User: The target is bacilliredoxin SAR1441 from Staphylococcus aureus.

Target sequence: MNAYDAYMKEIAQQMRGELTQNGFTSLETSEEVSEYMNQVNADDTTFVVINSTCGCAAGLARPAAVAVATQNEHRPTNTVTVFAGQDKEATATMREFIQQVPSSPSYALFKGRDLVYFMPREFIEGRDINDIAMDLKDAFDENCK

Starting minibinder: GERERRLARTVERVREIARRELERMGYDPEEYLPKIDIYMKKYVYMYIAFIGGDEEEAKRVTRETVRNYVKLIEMFAQ

Modelled complex:
């Protein structure tokens, strides 16, 4: 592994920390994803952030997710993340549960095993952060009790 | 160590940029800096890794990020 790759992995650890320091569980293997998603209760809501090293994740997706997940009155039962590109097998396994066109960064909200909300990169990149956060707030208010 | 001291100086410079941007926006830094403080380590890595070699770009990104955090804080203050 060259010096650039090692440096980029260190940066990725800080990007994980933005979520895990704010209550998100980082799912880093296929087994971790499967075990987590298979044990949720039918009434549990699970918010998933598909993390990414790209600028729109750094400037928009992670901050909006953290703000809504920590500040909204109605919040999901579970907050988890998989890191596209860094944890490829975990990400692929989570995408099997989501069953949407692969997209990173992105958000998914589940009720039990049912996907009830999905926001792909195209609805994150280039948007005002308030609009992203409001869409997440609306999804939480509709689906989380 | 030397790396830890350099990081501490970078954090302080980023916080000063943030303070001035809050003042320019008309917000009290004493109220708002603690609210965004958990994100300050993110700015350090952005400053060092991709933007910190270009000081003007690091300032621009720091200011933009502060503005976004204020927007999010204000959204949930109601």
């Amino acid at each position: 592994m060259n010096a650039y790759d090692a440096y980029m992995k260190e940066i990725a650890q800080q990007m994980r920390g933005e979520l895990t320091q704010n209550g998100f569980t980082s799912l880093e293997t296929s087994e971790e994803v499967s075990e987590y998603m298979n044990q949720v209760n039918a009434d549990d809501t699970t918010f998933v952030v598909i993390n990414s090293t790209c600028g729109c994740a750094a400037g928009l997706a992670r901050p909006a997710a953290v703000a809504v997940a920590t500040q909204n009155e109605h919040r999901p039962t579970n907050t988890v993340t998989v890191f596209a590109g860094q944890d490829k097998e975990a990400t692929a396994t989570m995408r099997e549960f989501i069953q949407q066109v692969p997209s990173s960064p992105s958000y998914a909200l589940f009720k039990g095993r049912d996907l009830v909300y999905f926001m792909p990169r195209e609805f994150i990149e280039g948007r005002d952060i308030n609009d992203i956060a409001m869409d997440l707030k609306d999804a939480f208010d509709e689906n989380c009790k | 160590g030397e790396r830890e001291r350099r990081l501490a100086r970078t954090v302080e410079r980023v916080r000063e940029i943030a303070r001035r941007e809050l003042e320019r926006m008309g917000y009290d830094p004493e109220e708002y800096l603690p609210k965004i403080d958990i994100y300050m380590k993110k700015y350090v890595y952005m400053y060092i890794a991709f933007i910190g070699g270009d000081e003007e770009e690091a300032k621009r990104v720091t200011r933009e990020t502060v503005r976004n955090y204020v927007k999010l804080i204000e959204m949930f203050a109601q």

All structures and changes in binding here are computed, not measured. Rate the binder swap A49→S as positive, negative, or null for affinity.

Expert: Null, by prediction, so the starting design remains the running best. In the binder's third helix, A49 rests against target Y7 and I11 and makes a backbone hydrogen bond to Y7. The serine variant cannot be placed reliably, so what its added hydroxyl does is unclear.

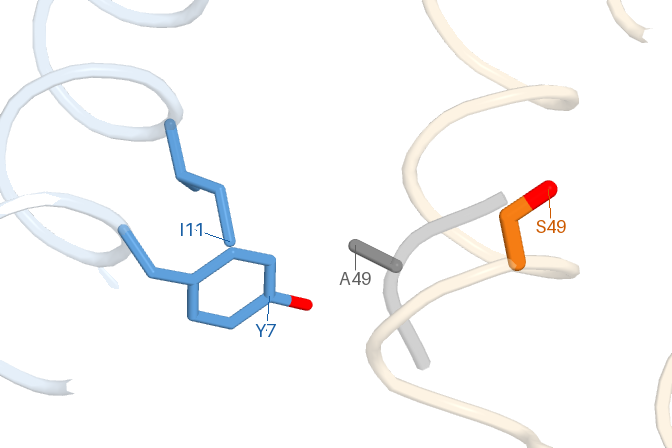
A49→S beside target Y7 and I11, with the old side chain gray, the new one orange and target residues blue. Each close-up shows one of several predicted models, with close polar atoms joined by dashes; some don't hold up in repeat predictions, and the text doesn't count them.

User: M75→F: good idea or bad idea for binding?

Expert: Good idea; predicted affinity rises, and this becomes the running best. In the binder's fourth helix, methionine lies against target A133, M134 and K137. Phenylalanine keeps those contacts and adds target N130, which binder K71 stops touching. The broad, rigid ring probably covers this patch more fully.

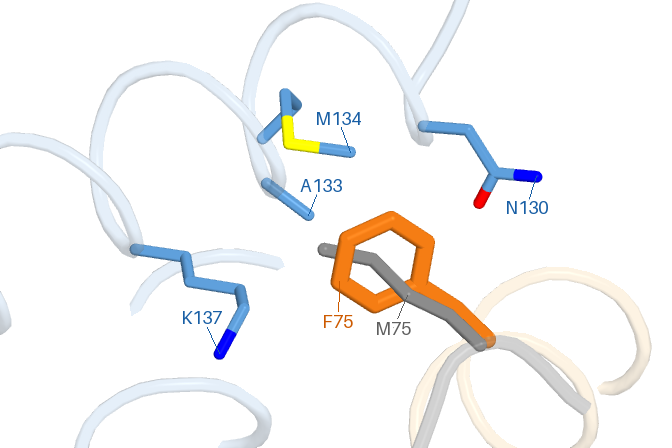
M75→F with target N130, A133, M134 and K137.

User: Does Y69→L make the binder–target association less stable?

Expert: Yes, the modelled association is less stable, so tyrosine stays. From the fourth helix it touches target P63, whereas leucine finds no lasting partner. The binder shifts, gaining hydrogen bonds to target Q21 and Y7 but losing its R3 salt bridge to target E10 and its L72 contact with target A64. Leucine may lack the reach this position needs.

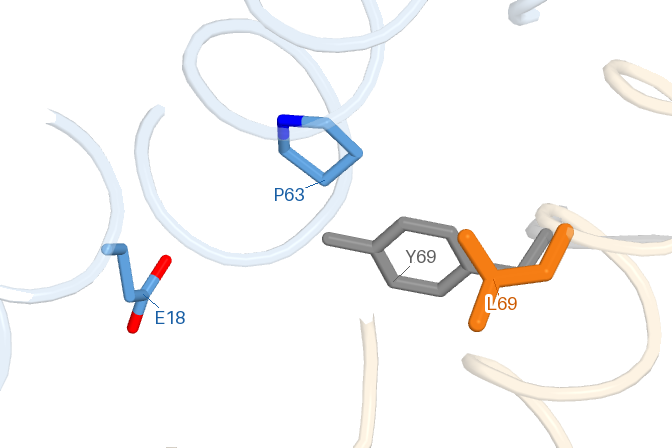
Y69→L with target E18 and P63.

User: True or false: R3→L strengthens binding to the target.

Expert: False; predicted binding is essentially unchanged, and the swap is dropped. This first-helix position trades a salt bridge with target E10 for nonpolar contact with target A6 and Y7. The binder also moves, letting its R6 and K41 hydrogen-bond to target Y7 and Q14, respectively. The gains plausibly offset the lost charge pair.

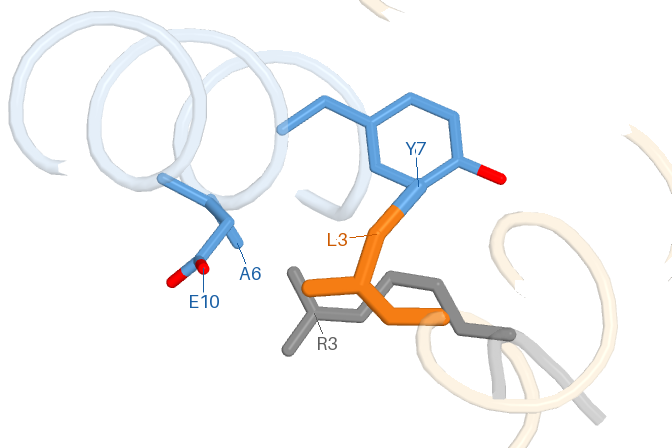
R3→L with target A6, Y7 and E10.

User: Tell me whether the Y39→A variant gains or loses affinity.

Expert: It gains slightly in the prediction and becomes the running best. Tyrosine, in a binder loop, leans on target V66, while alanine makes no consistent contact. The binder resettles with its M40 against target G17 and E18, and its K41 in a salt bridge with that glutamate. Removing the bulky ring may allow this new seating.

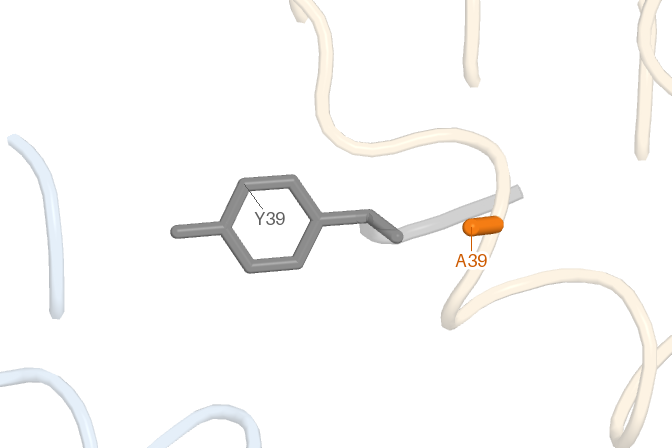
Y39→A, with the old binder laid onto the new pose and no target residue near enough to draw.

User: Is R3→Y likely to make the binder stickier toward the target?

Expert: Yes, it is predicted to be stickier, and the swap is kept. At this stage arginine touches target Y7 as well as pairing with target E10. Tyrosine gives up the salt bridge and stays against Y7. Since leucine brings no gain, an aromatic partner may suit that ring particularly well, although the leucine variant lacks Y39→A, which clouds the comparison.

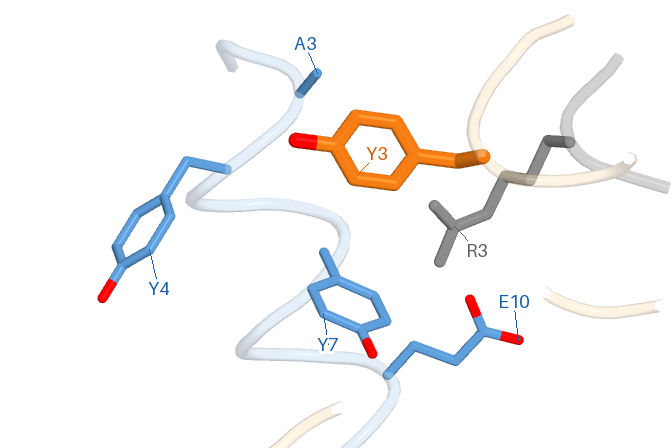
R3→Y with target A3, Y4, Y7 and E10.

User: Rate M40→F/Y69→K as positive, negative, or null for affinity.

Expert: Positive, as computed, and both swaps join the running best. In the binder's third helix, F40 keeps methionine's contacts with target G17 and E18 and extends to Q21. Binder K69 still touches target P63 and adds a salt bridge to E18, as suits a hydrocarbon stem with a charged tip. Elsewhere, binder Y47 gains target M15 and T53, and binder V61 gains target G55, while binder I51 leaves target Y7. Because the swaps arrive together, neither can take the credit alone.

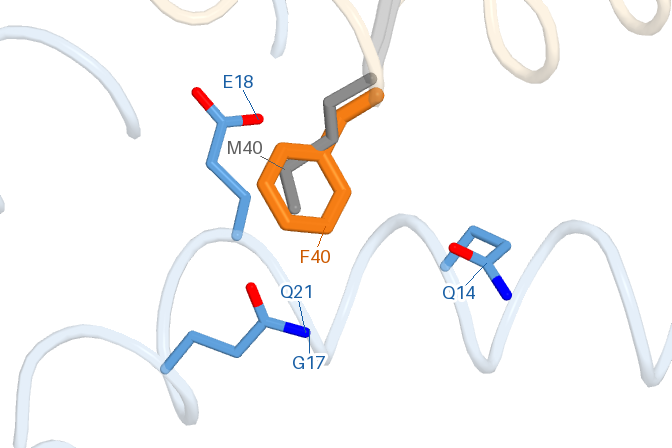
M40→F with target Q14, G17, E18 and Q21.

User: Is F76→V a good idea or a bad idea for binding?

Expert: Bad idea; predicted binding drops, so phenylalanine stays. Its ring, in the fourth helix, spans target A67, V68, Q71 and N72, of which valine reaches only A67 and Q71. Binder F75 also loses target N130, and binder Y47 loses target I11. The smaller side chain probably leaves this surface underfilled.

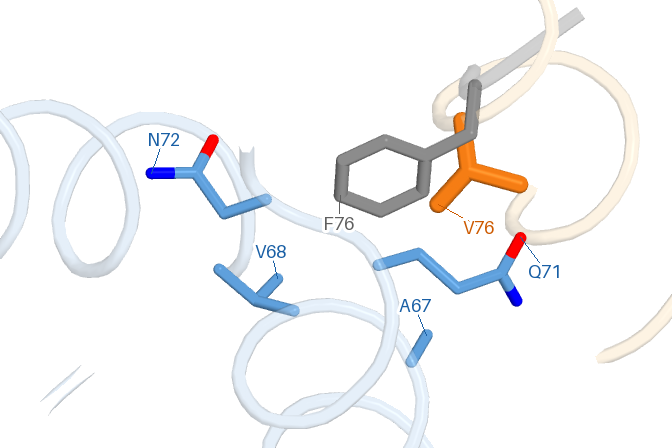
F76→V with target A67, V68, Q71 and N72.

User: Does K41→D make the association less stable?

Expert: No, it is expected to become more stable, and this variant is the new running best. In the third helix, lysine pairs with target E18 and hydrogen-bonds to the backbone of target A58, but it also sits near the target's positive R62. Aspartate holds no regular contact, and binder K71 loses its salt bridge to target D128. Relief of repulsion from R62 may outweigh these losses.

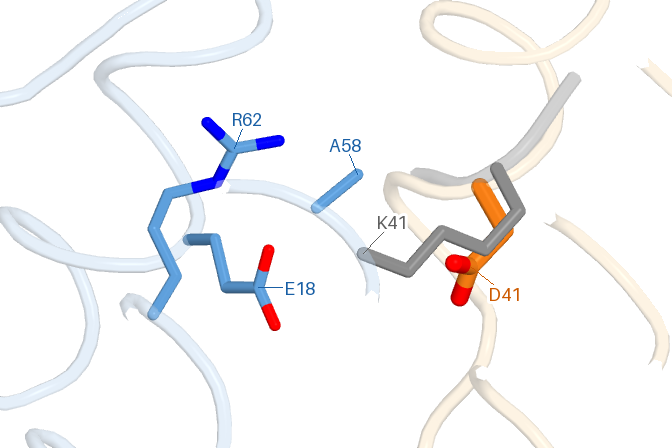
K41→D with target E18, A58 and R62.

User: True or false: Y43→M strengthens binding.

Expert: False; modelled binding gets weaker, and tyrosine is retained. Both side chains touch target Q14 from the binder's third helix, so the contacts do not explain the loss.

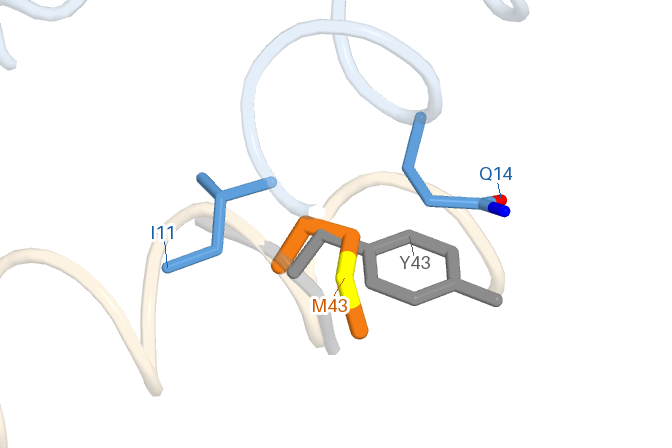
Y43→M with target I11 and Q14.

User: Tell me whether the F40→N variant gains or loses affinity.

Expert: It loses predicted affinity, so the running best is unchanged. Phenylalanine covers target G17, E18 and Q21, while asparagine touches only E18. Binder K69 loses its salt bridge to that glutamate, and the binder's negative D41 now lies near it, although binder K71 regains target D128. Glycine leaves an open spot on a helix, which a large ring probably covers better than a small polar amide.

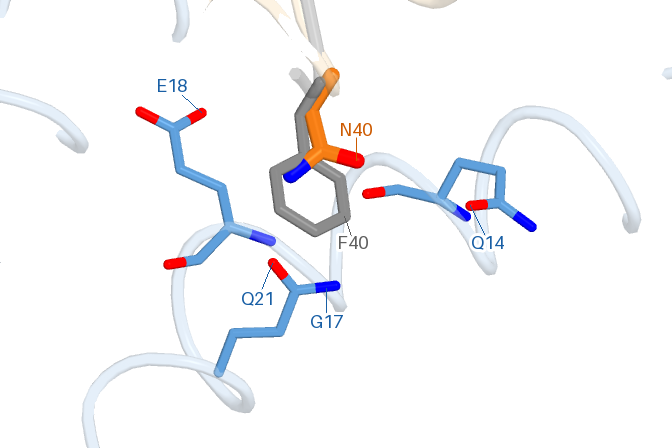
F40→N with target Q14, G17, E18 and Q21.

User: Is I51→V likely to make the binder stickier?

Expert: No, computed binding is about the same, and isoleucine stays. Either residue meets target Y4 and M8 from the third helix. Valine also touches target Y7, as do binder R6 and M46 in this variant, without a net benefit. The site appears to tolerate a slightly smaller branched side chain.

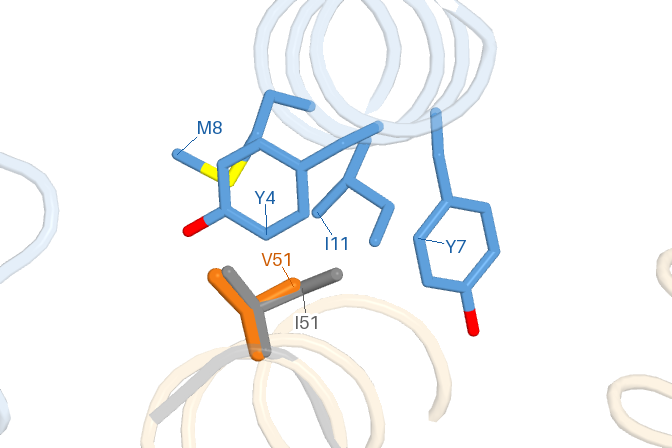
I51→V with target Y4, Y7, M8 and I11.

User: Rate F75→W as positive, negative, or null for affinity.

Expert: Null, in the prediction, so phenylalanine remains. Tryptophan lies against the same target residues, N130, A133, M134 and K137, and new contacts elsewhere with target Y7 and A12 bring no clear gain. Phenylalanine may already cover the useful part of this patch.

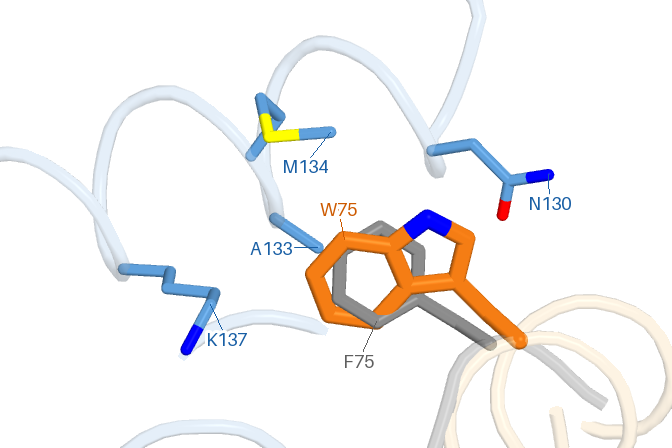
F75→W with target N130, A133, M134 and K137.

User: F40→L/K69→H: good idea or bad idea for binding?

Expert: Bad idea; predicted binding drops sharply, and neither swap is kept. Leucine loses phenylalanine's hold on target G17, E18 and Q21. Histidine still touches target P63 but, being shorter than lysine and mostly neutral, lacks the salt bridge to E18. Binder D41 ends up near that like charge, and binder Y47 loses target M15. Disrupting both packing and charge pairing around E18 may explain the large drop, though each swap's share is unknown.

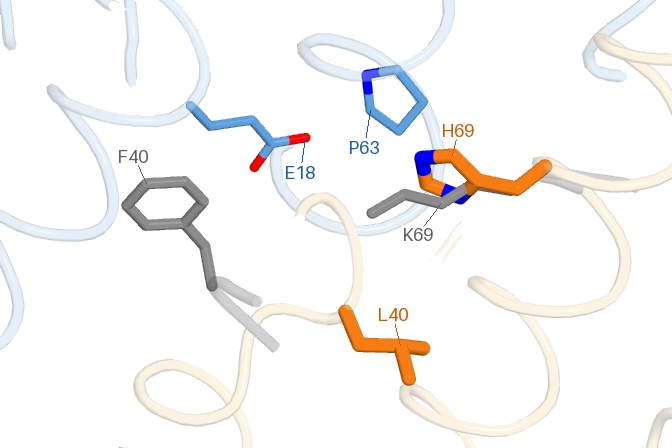
F40→L/K69→H with target E18 and P63, the old binder laid onto the new pose.

User: Which design is best overall?

Expert: The one carrying R3→Y/Y39→A/M40→F/K41→D/Y69→K/M75→F. It is predicted to bind far better than the start, with a confidently modelled interface.

Final sequence: GEYERRLARTVERVREIARRELERMGYDPEEYLPKIDIAFDKYVYMYIAFIGGDEEEAKRVTRETVRNKVKLIEFFAQ

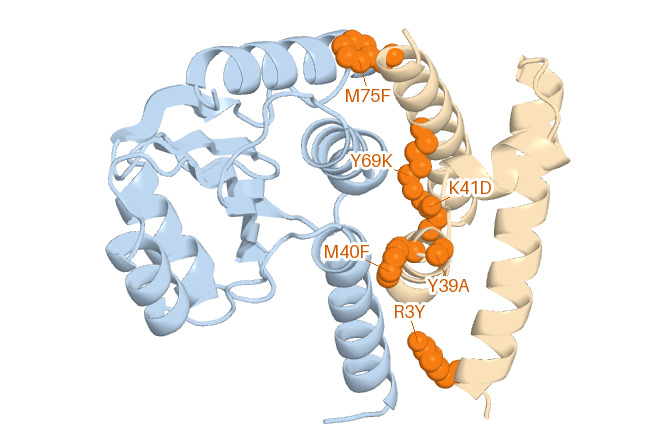
The whole final complex, with the target pale blue, the binder pale orange and side chains that differ from the start as orange spheres.

User: What does this target want from a binder?

Expert: The predictions favor broad nonpolar coverage of its helices. On the binder's fourth helix, that means an aromatic at 75 against target N130, A133, M134 and K137, where phenylalanine is enough, and a large ring at 76 over target A67, V68, Q71 and N72. Near the target's N-terminus, they favor binder Y3 against target Y7, and isoleucine or valine at binder position 51 against target Y4 and M8. Binder Y47 and L72 also make extensive contacts, though no variant tests them.

Around target E18, the favored combination is binder F40 for packing, K69 for a salt bridge, and aspartate rather than lysine at 41, where a positive charge sits near target R62. Alanine at binder position 39 helps slightly.

The predictions argue against valine at binder position 76, methionine in place of Y43, asparagine at 40, leucine at 69 and, above all, giving up the F40 ring and the K69 charge together.